Q: What is the target, and where is the binder modelled to sit?

A: The target sequence comes from the glutamate synthase [NADPH] large chain of Rhodobacterales and may represent one domain. The site is mostly helical and rich in arginine, with hydrophobic residues and a short stretch of strand.

Q: The binder is an antibody Fv, and these are the sequences.

Target: MLRQFVVMSQMQILLPPDIWMRKIFDAKAARDGTSVRRSLHDIDRIVGRARFFREITRRGYHAVENAGQVIIFCNNQPVTLLC

Starting design: VH: EVQLVESGGGLVQPGGSLRLSCAASGFTFSNFDMNWVRQAPGKGLEWVGEIYYKDFSYTTHYAESVKGRFTISRDDSKNSLYLQMNSLKTEDTAVYYCARGLRDPYDYYSEDDNTDPWGQGTTVTVSS VL: DIVMTQTPLSLSVTPGQPASISCKSSQSQSLVLSFNPLNWVLQKPGQSPQRLIYEVDNRDSGVPDRFSGSGSGTDFTLKISRVEAEDVGVYYCMQFLGTLTFGQGTKLEIK

How should I read each mutant's result?

A: Every structure and outcome here comes from computation, and none from a bench measurement. Each mutant is compared with the baseline, the best design so far. H: and L: mark the antibody's heavy and light chains, and target residues have no prefix. Numbering is sequential along each chain.

Q: What does H:Y108M do?

A: It leaves predicted affinity about the same. H:Tyr108, in CDR-H3, has no stable contact with the target, and methionine finds none either.

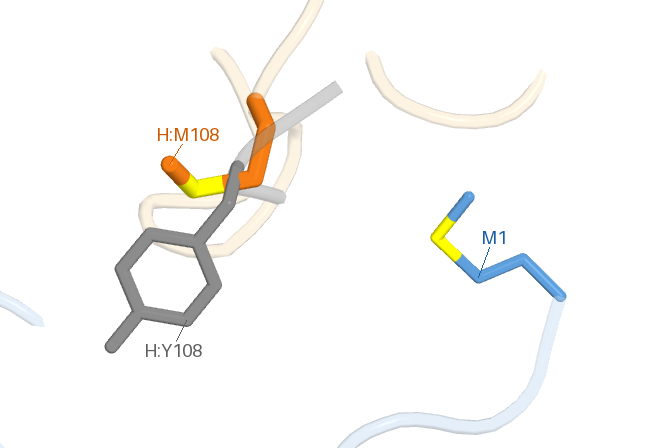
H:Y108M near Met1, with the old side chain gray, the new one orange and the target blue. In every panel, a dashed line is a polar contact in that particular model; a bond that most other predictions lack is treated as absent in the text.

Q: And L:L31P?

A: This mutant is far less likely to bind, by the model. L:Leu31 in CDR-L1 rests against Val64 and Val79, while the proline version cannot be placed reliably. Proline may both remove that hydrophobic contact and distort the loop.

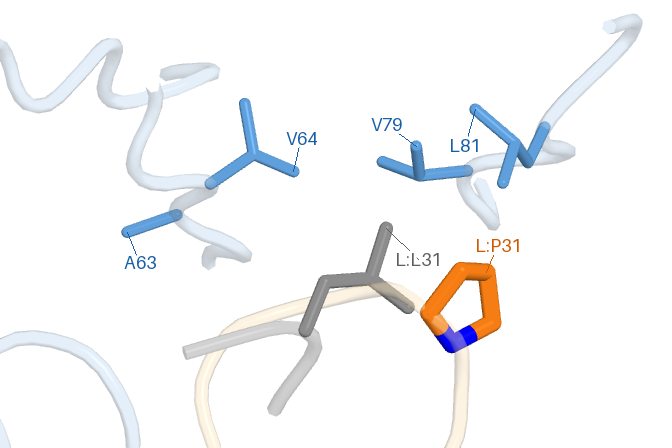
L:L31P with Ala63, Val64, Val79 and Leu81.

Q: What about H:F56V/L:Q27T?

A: The pair is expected to reduce affinity. H:Phe56 in CDR-H2 nestles among Pro17, Asp18, Met21, Val47 and Arg51, whereas L:Gln27 in CDR-L1 only grazes Thr57. The mutant has no dependable pose. Valine may be too small to replace the ring, though neither substitution is tested alone.

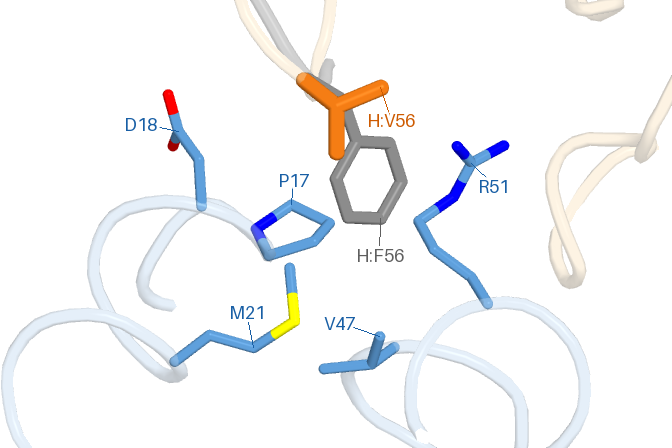
H:F56V among Pro17, Asp18, Met21, Val47 and Arg51.

Q: How does H:Y106P fare?

A: Modelled binding is essentially unchanged. H:Tyr106 in CDR-H3 lies against Arg3 and Arg45 and hydrogen-bonds to the Arg45 backbone. Proline merely brushes Asp44, so the tyrosine's contacts seem dispensable.

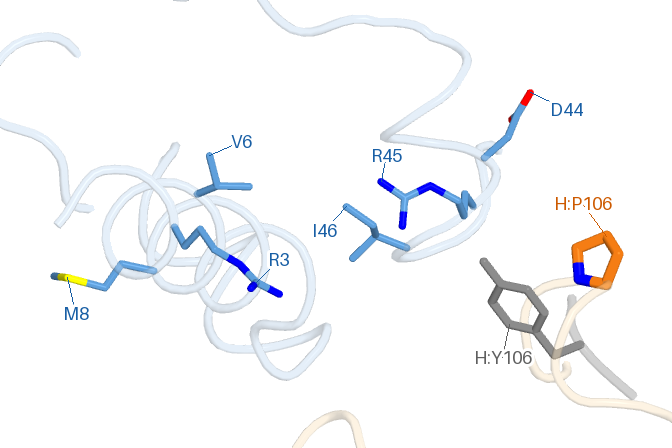
H:Y106P with Arg3, Asp44, Arg45 and Ile46.

Q: What happens with H:F56K?

A: Predicted affinity falls sharply, and no trustworthy pose emerges. Lysine would put a positive charge near Arg51 and give up the ring's packing against Pro17, Met21 and Val47. Both replacements so far are consistent with a need for hydrophobic bulk here.

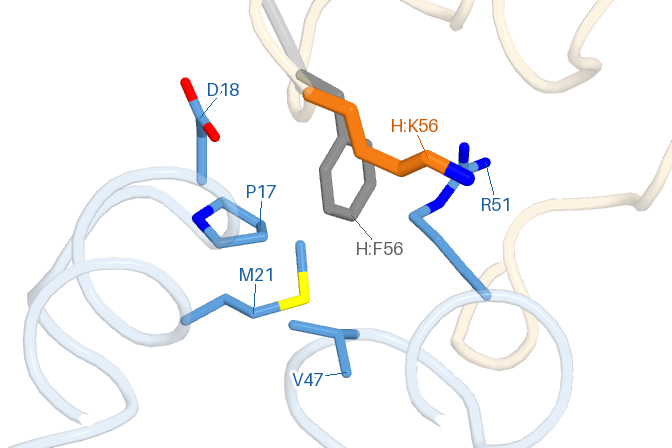
H:F56K laid onto the earlier pose, with Pro17, Asp18, Met21, Val47 and Arg51.

Q: And H:Y106M?

A: The model finds it about as likely to bind as the baseline. Methionine keeps only a faint contact with Arg45, again suggesting that the tyrosine's ring and hydrogen bond add little.

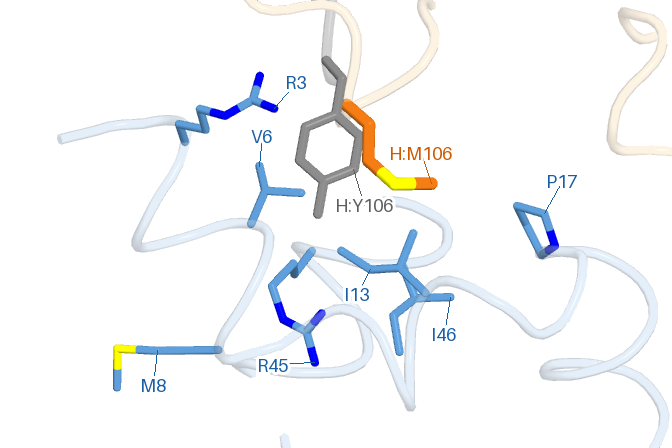
H:Y106M with Arg3, Arg45 and Ile46.

Q: What does H:Y108V/L:F96W do?

A: No real change in affinity is expected. Valine at H:108 still has no lasting contact. In CDR-L3, L:Trp96 keeps the backbone hydrogen bond to Arg54, which needs no particular side chain, and adds packing against Ala50 and Arg54 without evident benefit.

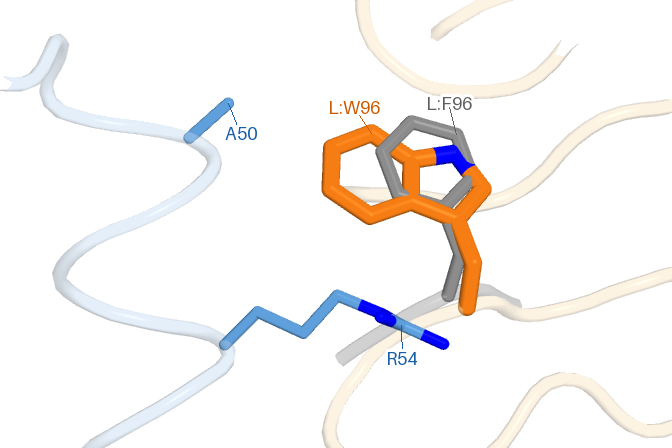
L:F96W beside Ala50 and Arg54.

Q: How about H:D33L/H:Y108P?

A: By the model, binding becomes much less likely. H:Asp33 in CDR-H1 forms a salt bridge with Arg51 that leucine cannot make, and the mutant's placement is uncertain. Losing that charge pair is a plausible cause, but proline could also bend CDR-H3, even from a position without stable contacts.

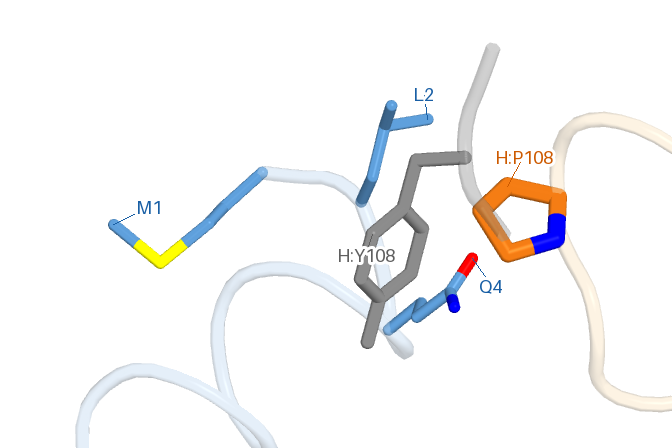
H:Y108P with Met1, Leu2 and Gln4.

Q: What comes of L:S30G?

A: The prediction holds level. L:Ser30 in CDR-L1 only skims Ala63, so little seems lost when glycine makes no consistent contact.

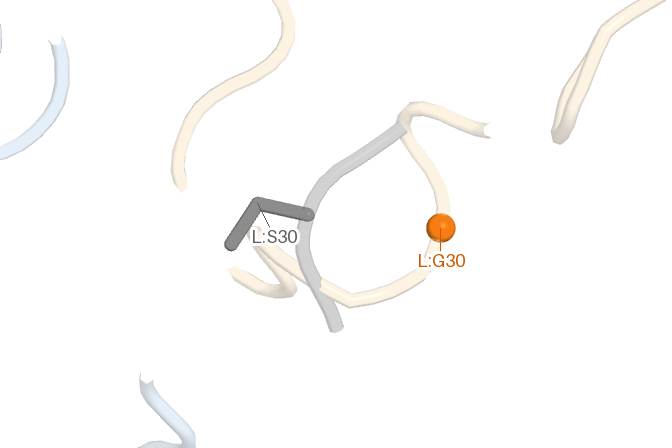
L:S30G, with the old binder laid onto the new pose and no target residue close enough to draw.

Q: And H:Y108I?

A: Expected affinity stays about where it is. Like tyrosine, methionine and valine, isoleucine finds no steady partner on the target.

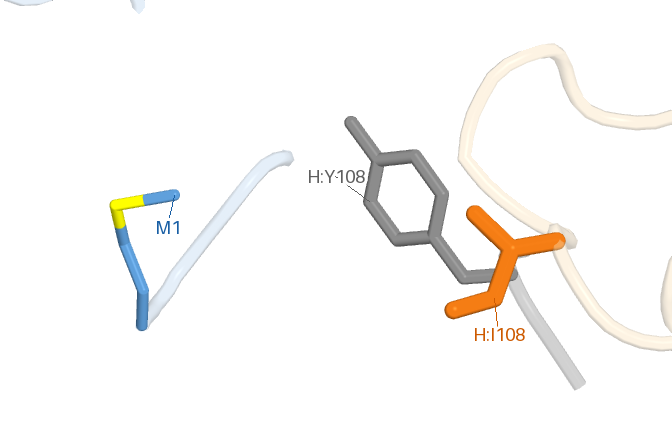
H:Y108I near Met1.

Q: What about its neighbour, H:Y109L?

A: This is also neutral in the model. The CDR-H3 tyrosine's glancing contact with Met1 disappears, and H:Tyr106 gains a hydrogen bond to the Ile46 backbone. The starting design remains the baseline.

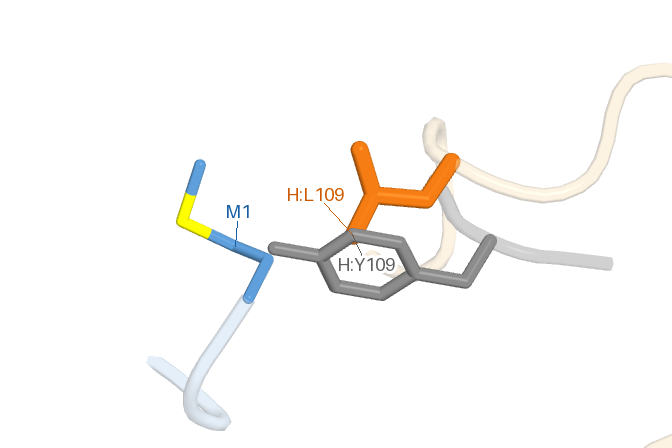
H:Y109L near Met1.

Q: What does H:D55S do?

A: It is expected to enhance affinity, and this mutant becomes the baseline. H:Asp55 in CDR-H2 makes a salt bridge with Arg3 and leans on Pro17, while serine touches Pro17 and Asp18 only lightly. These contacts do not explain the gain, although removing a negative charge near Asp18 might help.

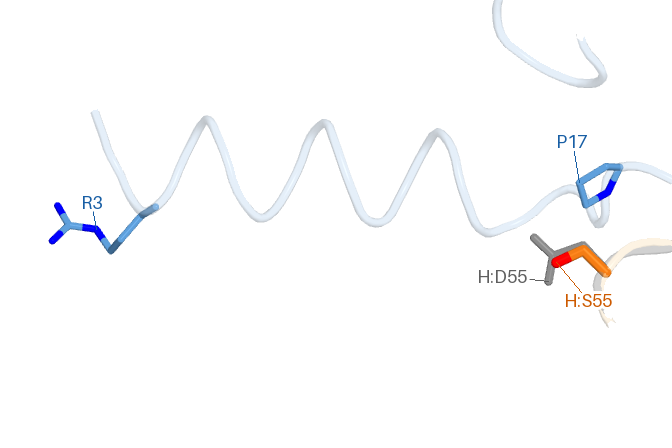
H:D55S with Arg3 and Pro17.

Q: How does L:T99N fare on that baseline?

A: The mutant is more likely to bind, by the model, so the substitution is kept alongside H:D55S. L:Thr99 in CDR-L3 scarcely reaches Arg54, whereas asparagine hydrogen-bonds to Arg58. Its amide oxygen is a good acceptor for arginine, which may account for the improvement.

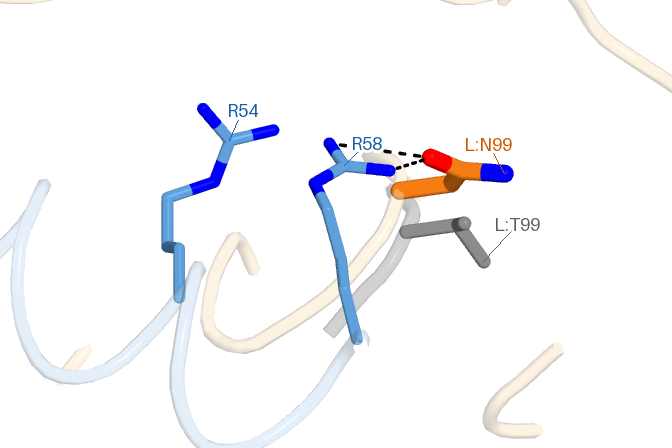
L:T99N with Arg54 and Arg58.

Q: And H:L102W/L:F35E?

A: A large loss of affinity is predicted, and the baseline stands. H:Leu102 in CDR-H3 sits against Ala50 and Arg51, and L:Phe35 in CDR-L1 covers Arg49, Ala50 and Phe53. Neither replacement holds a contact. The pose shifts, with H:Pro105 leaving Val47 and H:Tyr52 gaining a hydrogen bond to Arg58. Tryptophan may be too bulky, or glutamate too polar for a surface built around Ala50 and Phe53, but their effects cannot be separated.

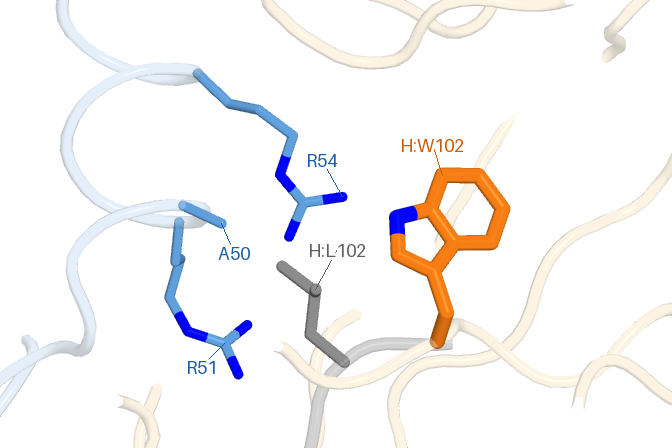
H:L102W with Ala50, Arg51 and Arg54.

Q: What happens with L:F35W/L:L100V?

A: Together they are expected to enhance affinity, and both are carried forward. L:Trp35 covers Arg49, Ala50 and Phe53, as phenylalanine does. In CDR-L3, L:Val100 just brushes Arg54, like the leucine it replaces. Elsewhere, H:Tyr106 gains packing against Ile46. The larger ring may fit the helix more fully, but the gain cannot be assigned to either substitution alone.

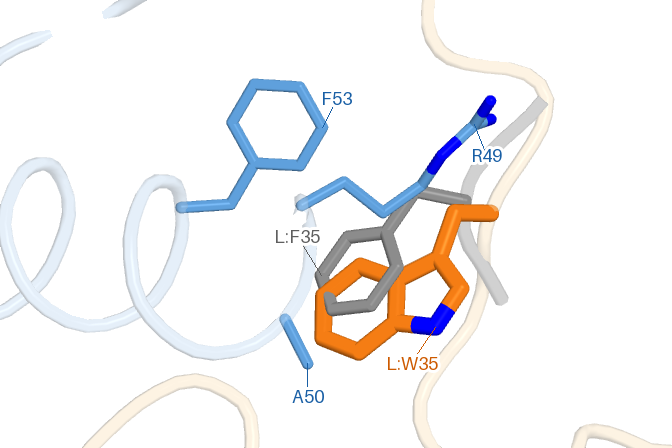
L:F35W with Arg49, Ala50 and Phe53.

Q: Which design is best overall?

A: The one carrying H:D55S/L:F35W/L:T99N/L:L100V. By the model it is far more likely to bind than the start, though its interface is predicted with only moderate confidence.

Final design: VH: EVQLVESGGGLVQPGGSLRLSCAASGFTFSNFDMNWVRQAPGKGLEWVGEIYYKSFSYTTHYAESVKGRFTISRDDSKNSLYLQMNSLKTEDTAVYYCARGLRDPYDYYSEDDNTDPWGQGTTVTVSS VL: DIVMTQTPLSLSVTPGQPASISCKSSQSQSLVLSWNPLNWVLQKPGQSPQRLIYEVDNRDSGVPDRFSGSGSGTDFTLKISRVEAEDVGVYYCMQFLGNVTFGQGTKLEIK

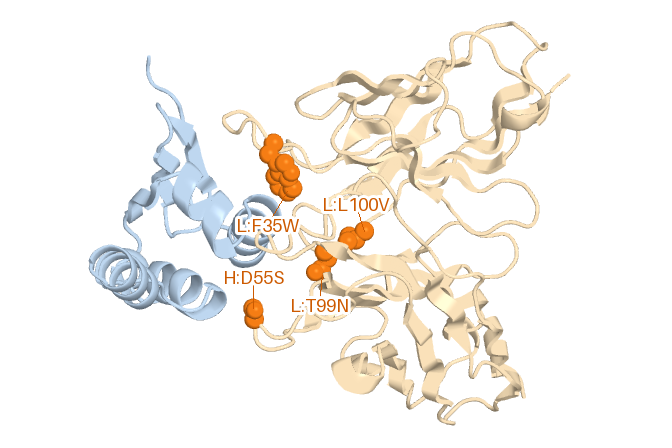
The final complex, with the target pale blue, the binder pale orange and side chains that differ from the start as orange spheres.

Q: So what does this target want from a binder?

A: The predictions favor hydrophobic packing combined with partners for the target's arginines. That means an aromatic ring at H:56 among Pro17, Met21 and Val47, another at L:35 over Ala50 and Phe53, and probably a medium-sized hydrophobic residue at H:102. Among the polar contacts, H:Asp33 pairs with Arg51, H:Glu50 pairs with Arg54 and Arg58, and the CDR-L3 backbone hydrogen-bonds to Arg54, though none is tested in isolation.

They also favor serine over aspartate at H:55 and asparagine at L:99, although the asparagine's bond to Arg58 is not among the final design's main contacts. The substitutions at H:106, H:109, L:30 and L:96 are tolerated without predicted gain, as are those other than proline at H:108.

The model disfavors lysine at H:56 and proline at L:31. On the weaker evidence of paired substitutions, it also argues against shrinking H:Phe56, removing the acid at H:33, enlarging H:Leu102 or putting an acid at L:35.